Side-chain changes in a nanobody designed against a Galdieria dehydratase

The target is 4a-hydroxytetrahydrobiopterin dehydratase from Galdieria, of which the chain shown may be one domain. The site comprises a helix, a short strand and the neighbouring loops. The binder is a nanobody (VHH) of 123 residues.

Target sequence: MQVVRLETAQCQPCYSKTEVLTIHKIEEYLTQIPGWQLDTSKQDSPRLRRTFTGKDFNHCVDMVCKIRNVAQKENHHPEIHLTSFNRLEVVIQTFAVNNLTINDFILAAKITTCLST

Starting binder sequence: QVQLQESGGGLVQAGGSLRLSCTASGRIFRGWAFGWFRQAPGKEREFVATVDIKFGPTDYADSVKGRFTISRDNAKNTVYLQMNSLKPEDTAVYYCAAYRLRGYSYSSIEKYWGQGTQVTVSS

Numbering is sequential along each chain and follows no antibody scheme. All structures and binding outcomes here are computer predictions, not measurements.

In the starting model, binder framework residues F37 and F47 lie against target H24, CDR2 meets target T22 to H24, and CDR3 covers target I23 and reaches T40. Salt bridges join binder K54 to target D44 and binder K111 to target E27. Each mutant is made from, and compared with, the best design so far, called the parent. Changes always refer to the binder, and they are carried forward only when the mutant becomes the parent.

(1) For R30A/Y99K, the prediction is weakened binding relative to the parent. R30, in CDR1, has no stable contact with the target, whereas Y99, in CDR3, rests against target I23. The mutant cannot be placed with confidence, so its contacts are unknown. Replacing an aromatic ring with a flexible, charged chain beside an isoleucine is a plausible cost, although R30A may also contribute.

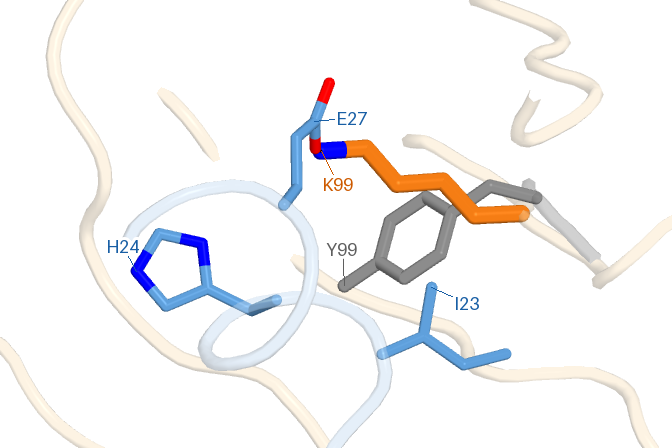
Y99K beside target I23, H24 and E27, with the old side chain gray, the new one orange and target residues blue. Each close-up shows one of several predicted models, with close polar atoms joined by dashes; the text follows the consensus of the predictions, so the two can differ.

(2) As a variant of the parent, R30P/R102I is predicted to be a weaker binder. Position 30 stays off the interface. In CDR3, I102 keeps the hydrogen bond that R102 makes to target T40, as this bond uses the binder's backbone. Binder L101 also gains target L38, and binder G103 adds a backbone hydrogen bond to target T40. These contacts do not explain the decline.

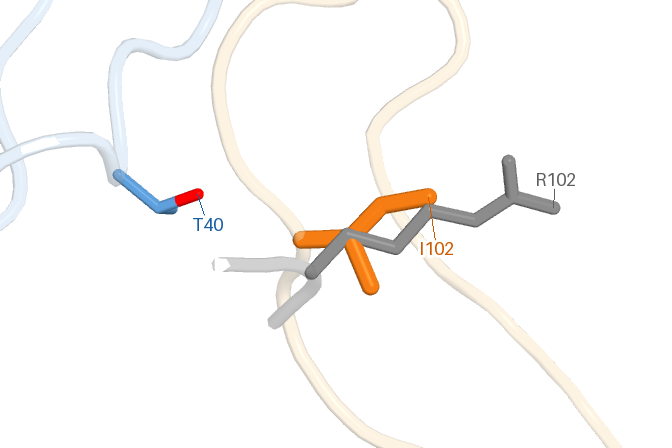
R102I shown with target T40.

(3) With D52L/I109L in place, predicted binding falls sharply. In the parent, D52 of CDR2 touches target T22 and hydrogen-bonds to the backbone of I23, while I109 of CDR3 lies against target I23 and E27. No reliable binding mode emerges for the mutant. A leucine side chain cannot make the aspartate's hydrogen bond and branches differently from isoleucine, so either change could be responsible.

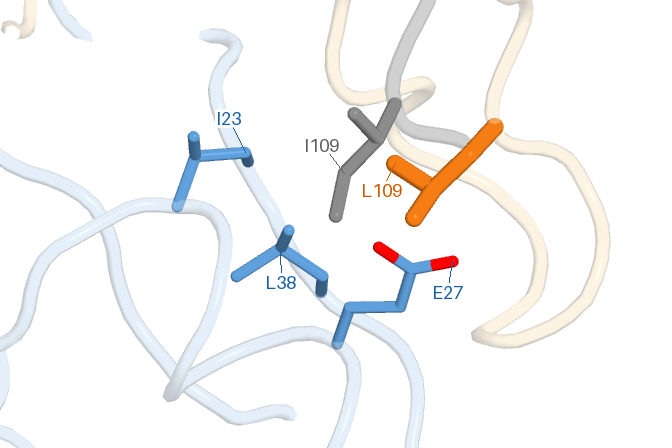
I109L shown with target I23, E27 and L38.

(4) D59A/Y104N leaves the nanobody a weaker binder in the model. Both positions are peripheral before and after, 59 in CDR2 grazing target T22 and 104 in CDR3 grazing target T40 and S41. Elsewhere, binder F55 gains target I23 and P46, but binder T50 loses target H24, binder D52 loses its packing with target T22, and the salt bridge from binder K54 to target D44 breaks. The cost may therefore arise indirectly, through a rearranged CDR2.

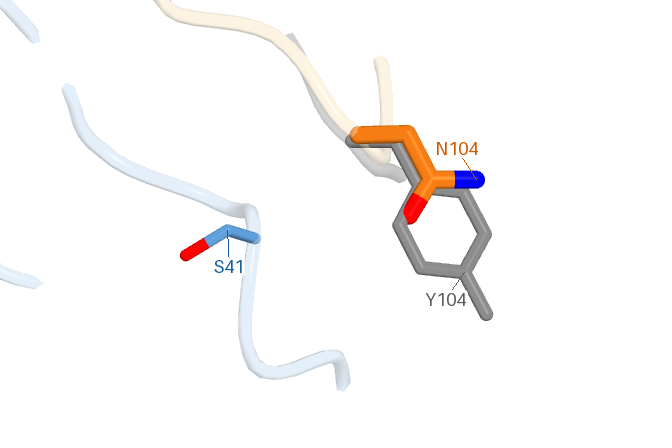
Y104N shown with target S41.

(5) In this binder, G56R/S105R boosts predicted binding. G56, in CDR2, has no stable target contact, but R56 lies along target V20 and hydrogen-bonds to the backbone of target L21 and to target N99. Arginine suits such a loop surface, offering a long aliphatic stem and a tip rich in hydrogen-bond donors. In CDR3, R105 gives up the backbone hydrogen bond from S105 to target T40 and finds no lasting replacement. The pose shifts: binder D52 and I109 gain packing with target I23 and L38, respectively, while binder T50 and Y106 lose target H24 and D39. The contacts point to R56, although neither change is tested alone. This mutant becomes the parent.

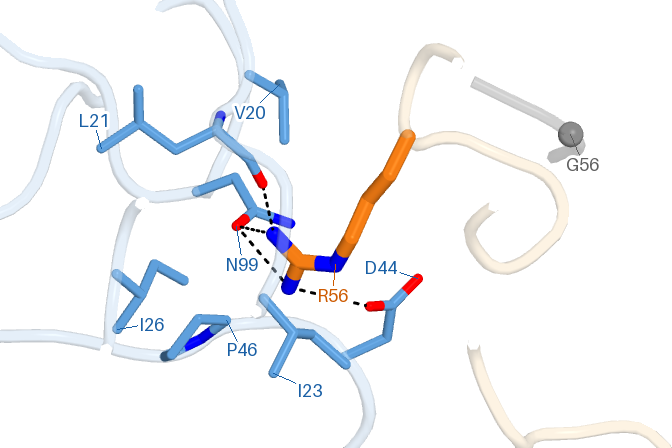
G56R with target V20, L21, I23, I26, D44, P46 and N99, the old binder superposed on the new pose.

(6) For Y99D/R102S, the prediction is greatly weakened binding relative to the parent. D99 still touches target I23 but brings a negative charge close to target E27, which probably repels it. S102 retains the backbone hydrogen bond to target T40. Binder F37 loses target H24 and binder D52 loses target I23, suggesting a wider disturbance along the helix.

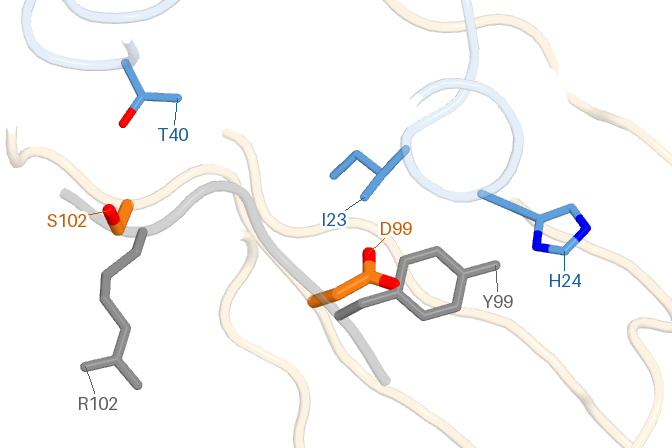
Y99D/R102S shown with target I23, H24 and T40.

(7) As a variant of the parent, Y99F/K111M is predicted to be a much weaker binder. F99 keeps target I23 and adds H24, but lacks the tyrosine hydroxyl. In CDR3, M111 still touches target E27 but cannot form the salt bridge made by K111. Leaving this glutamate without its positive partner is a likely cost.

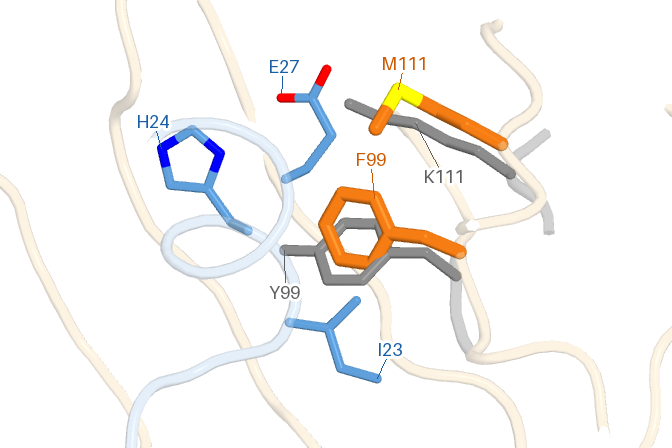
Y99F/K111M shown with target I23, H24 and E27.

(8) With Y99R/S108T in place, predicted binding falls. R99 keeps target I23 and forms a salt bridge with target E27. Position 108, in CDR3, loses its faint contact with target T40, and binder F37 loses target H24. Since binder K111 already pairs with that glutamate, a second positive charge may add too little to offset the loss of the ring.

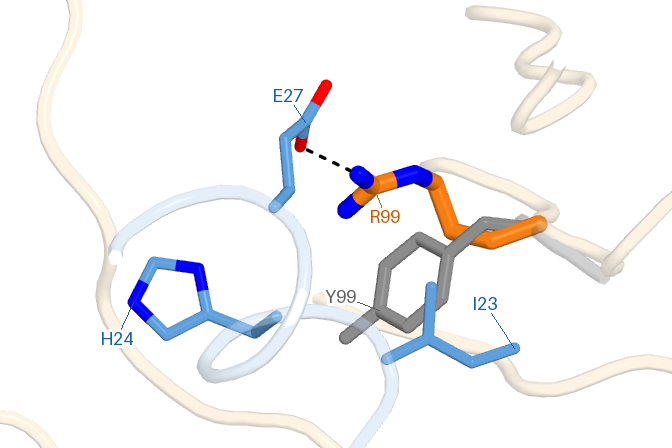
Y99R shown with target I23, H24 and E27.

(9) Y99F/G103L leaves the nanobody a weaker binder in the model. F99 rests against target I23 as tyrosine does, and L103, like the glycine, only brushes target T40. Binder I109 gains target I26. The contacts offer no explanation, though the missing hydroxyl or reduced CDR3 flexibility might matter. The decline is smaller than with Y99F/K111M, which is consistent with a role for the K111 salt bridge.

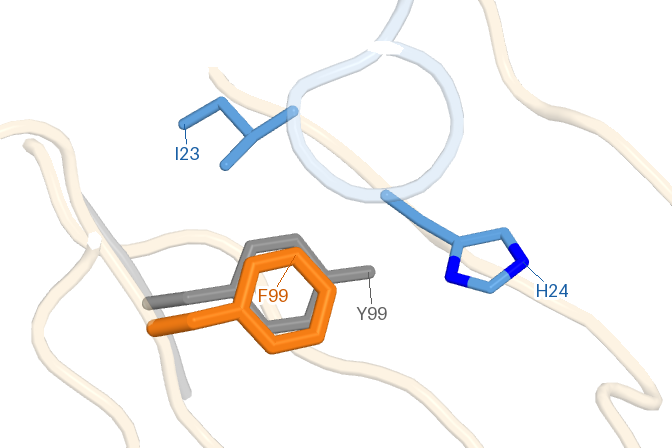
Y99F shown with target I23 and H24.

(10) In this binder, F55G/R56G reduces predicted binding. F55, in CDR2, only skims target K17, V20 and D44, but R56 engages target V20, L21 and N99. Neither glycine holds a target contact. The pose shifts, with binder T50 regaining target H24 and binder P57 losing its packing with target T22. Loss of the arginine's contacts is the likeliest cause, although adjacent glycines may also loosen the loop.

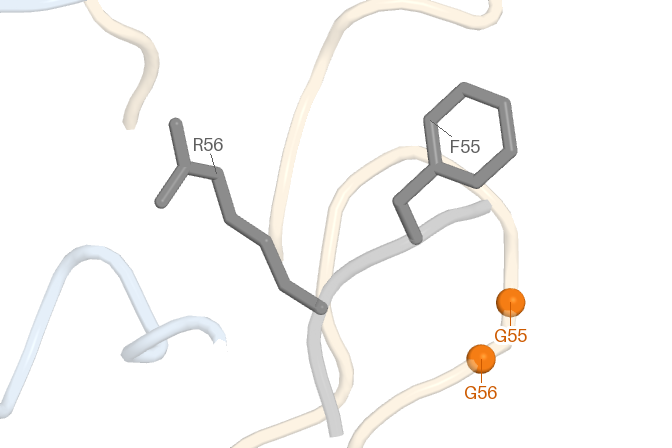
F55G/R56G, the old binder superposed on the new pose, with no target residue near enough to draw.

(11) For R56S/I109V, the prediction is weakened binding relative to the parent. Serine can hydrogen-bond but appears too short to reach the arginine's partners. The smaller V109 keeps target I23 and E27 but loses L38. As the pose shifts, binder T50 regains target H24, binder L101 trades target P46 for L38, and binder R102 loses its hydrogen bond to target T40. Both changes shorten a contacting side chain, and either may contribute.

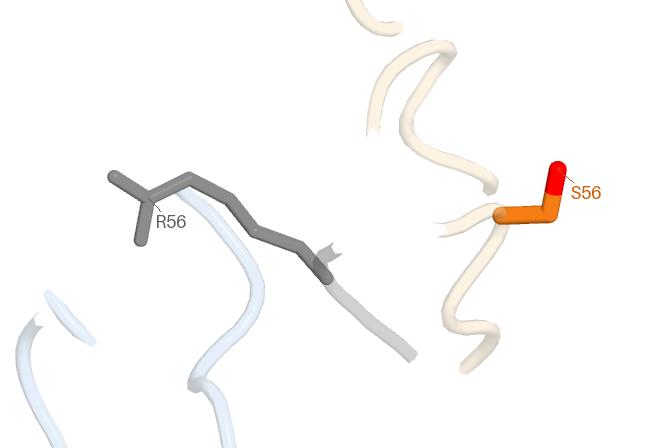
R56S, the old binder superposed on the new pose, with no target residue near enough to draw.

(12) As a variant of the parent, R56G/Y99T is predicted to be a much weaker binder. G56 merely grazes target V20 and L21, and T99 exchanges packing against target I23 for a hydrogen bond to E27. In the shifted pose, binder A33 and F55 move onto target I23, and F55 also reaches target I26, while binder F37 loses target H24 and binder D52 loses target I23. The new contacts apparently cannot replace those of two large side chains.

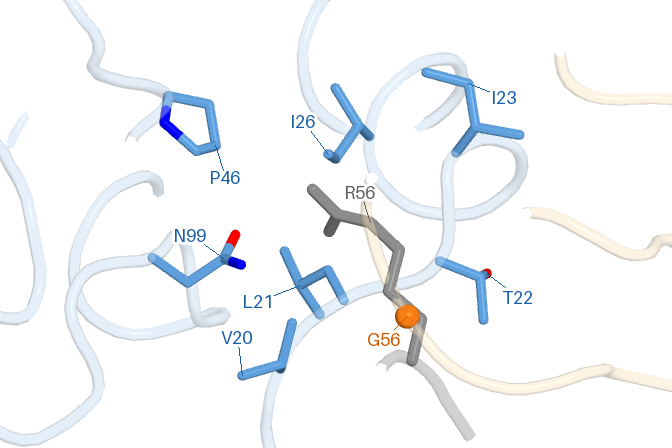
R56G shown with target V20, L21, T22, I23, I26, P46 and N99.

(13) With W32Y/I53S in place, predicted binding rises. Neither position 32 in CDR1 nor position 53 in CDR2 makes a stable target contact, before or after. Nearby, binder F55 settles against target D44 and binder R56 against target I23, while binder D52 loses both its packing and its hydrogen bond with target I23. The smaller side chains may let CDR2 seat differently, but the effect appears indirect and cannot be assigned to either change. This mutant becomes the parent.

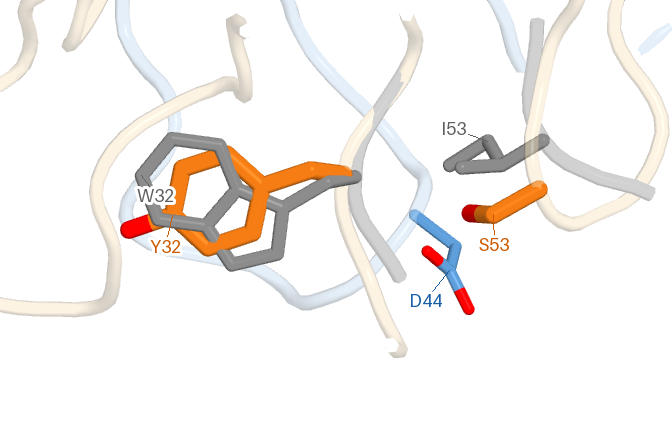
W32Y/I53S shown with target D44.

(14) L101I/G103F leaves the nanobody a weaker binder in the model. In CDR3, I101 keeps the leucine's contacts with target I23, T40 and P46. F103 spreads across target T40, K42, Q43, D44 and P46, where glycine only brushes T40. Binder Y104 and R105 gain backbone hydrogen bonds to target T40, and Y104 also meets target Q43, but binder F55 loses target D44. The larger interface does not explain the decline, though a bulky hydrophobic group may suit this mostly polar loop poorly.

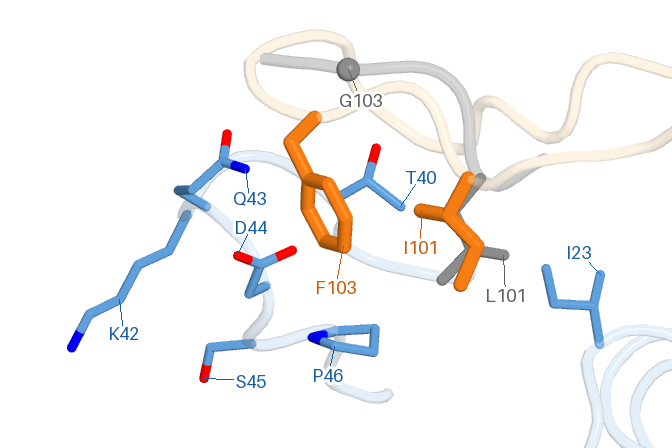
L101I/G103F shown with target I23, T40, K42, Q43, D44, S45 and P46.

(15) In this binder, P57S/I109Y greatly reduces predicted binding. In the parent, P57 of CDR2 lightly touches target T18, V20 and T22, and I109 fits against target I23, E27 and L38. The mutant's position on the target is too uncertain to interpret. With leucine and valine at 109 also found in poorer mutants, this spot may require the shape of isoleucine, although removing the proline could also relax CDR2.

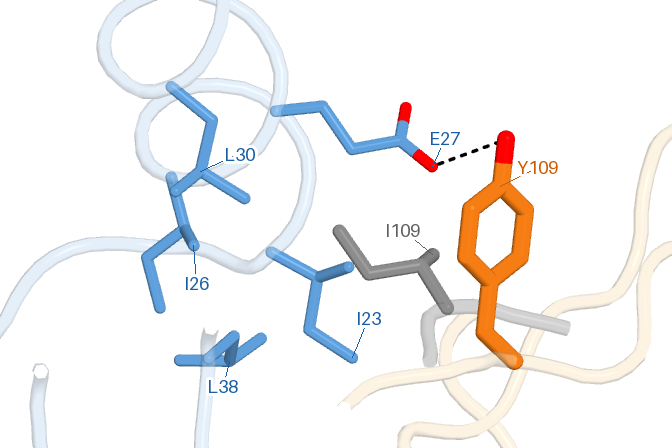
I109Y shown with target I23, I26, E27, L30 and L38.

(16) For R100L/R102K, the prediction is greatly weakened binding relative to the parent. In CDR3, L100 loses the arginine's faint contact with target I23. K102 preserves the charge but not the backbone hydrogen bond to target T40. Binder F37 and R56 also lose target H24 and I23, respectively, and the salt bridge from binder K54 to target D44 breaks. Such scattered losses suggest that one or both arginines help to shape CDR3.

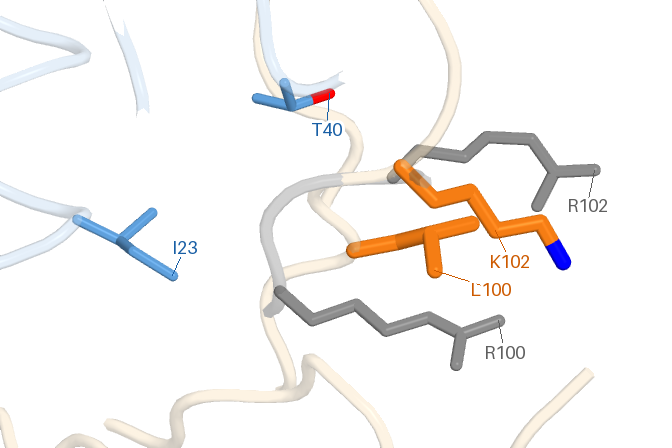
R100L/R102K shown with target I23 and T40.

(17) As a variant of the parent, K54N/S108Y is predicted to be a weaker binder. K54, in CDR2, lies against target D44 and forms a salt bridge with it, whereas the shorter, neutral N54 holds no target contact. Y108, like the serine, only grazes target T40. Binder S107 gains a hydrogen bond to target T40, but binder R56 and I109 lose target I23 and L38, respectively. The broken charge pair is the most direct candidate for the decline.

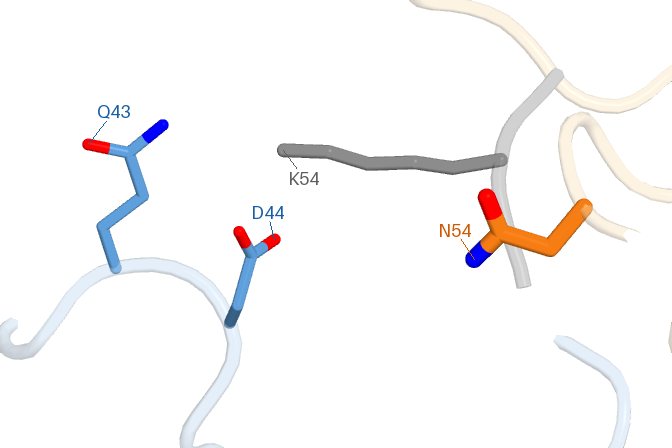
K54N shown with target Q43 and D44.

The best design is mutant 13, which carries W32Y/I53S/G56R/S105R relative to the start. It is predicted to bind far better than the starting design, and its interface is modelled with moderate confidence.

Final binder sequence: QVQLQESGGGLVQAGGSLRLSCTASGRIFRGYAFGWFRQAPGKEREFVATVDSKFRPTDYADSVKGRFTISRDNAKNTVYLQMNSLKPEDTAVYYCAAYRLRGYRYSSIEKYWGQGTQVTVSS

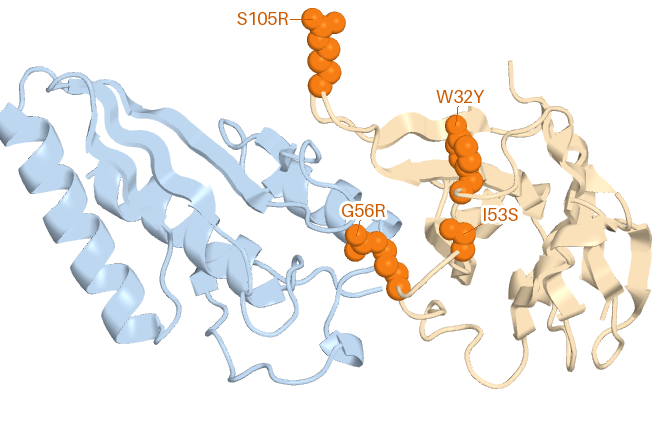
The whole final complex, with the target pale blue, the binder pale orange and side chains that differ from the start as orange spheres.

Because every mutant carries two changes, preferences at single positions remain inferences. The predictions favor a binder that surrounds target I23 with hydrophobic and aromatic side chains: tyrosine at 99, leucine at 101 and isoleucine at 109, the last also reaching target L38. Binder F37 and F47 cover target H24, and binder T50 meets target T22. Around this core, they favor a long hydrogen-bond donor, arginine, at binder position 56 for target V20, L21 and N99, and lysines at 54 and 111 to pair with target D44 and E27. Binder F55 also rests against target D44, while CDR3 is held by hydrogen bonds from the R102 backbone to target T40 and from S107 to the backbone of target L38 and D39. Away from the interface, the smaller Y32 and S53 are favored as a pair.

The predictions disfavor a negative charge near target E27, neutral replacements for either lysine, short side chains at 56, bulk at 103, and even conservative changes at 99, 102 and 109. Added contacts alone are a poor guide, since several mutants gain them and are still predicted to bind less well.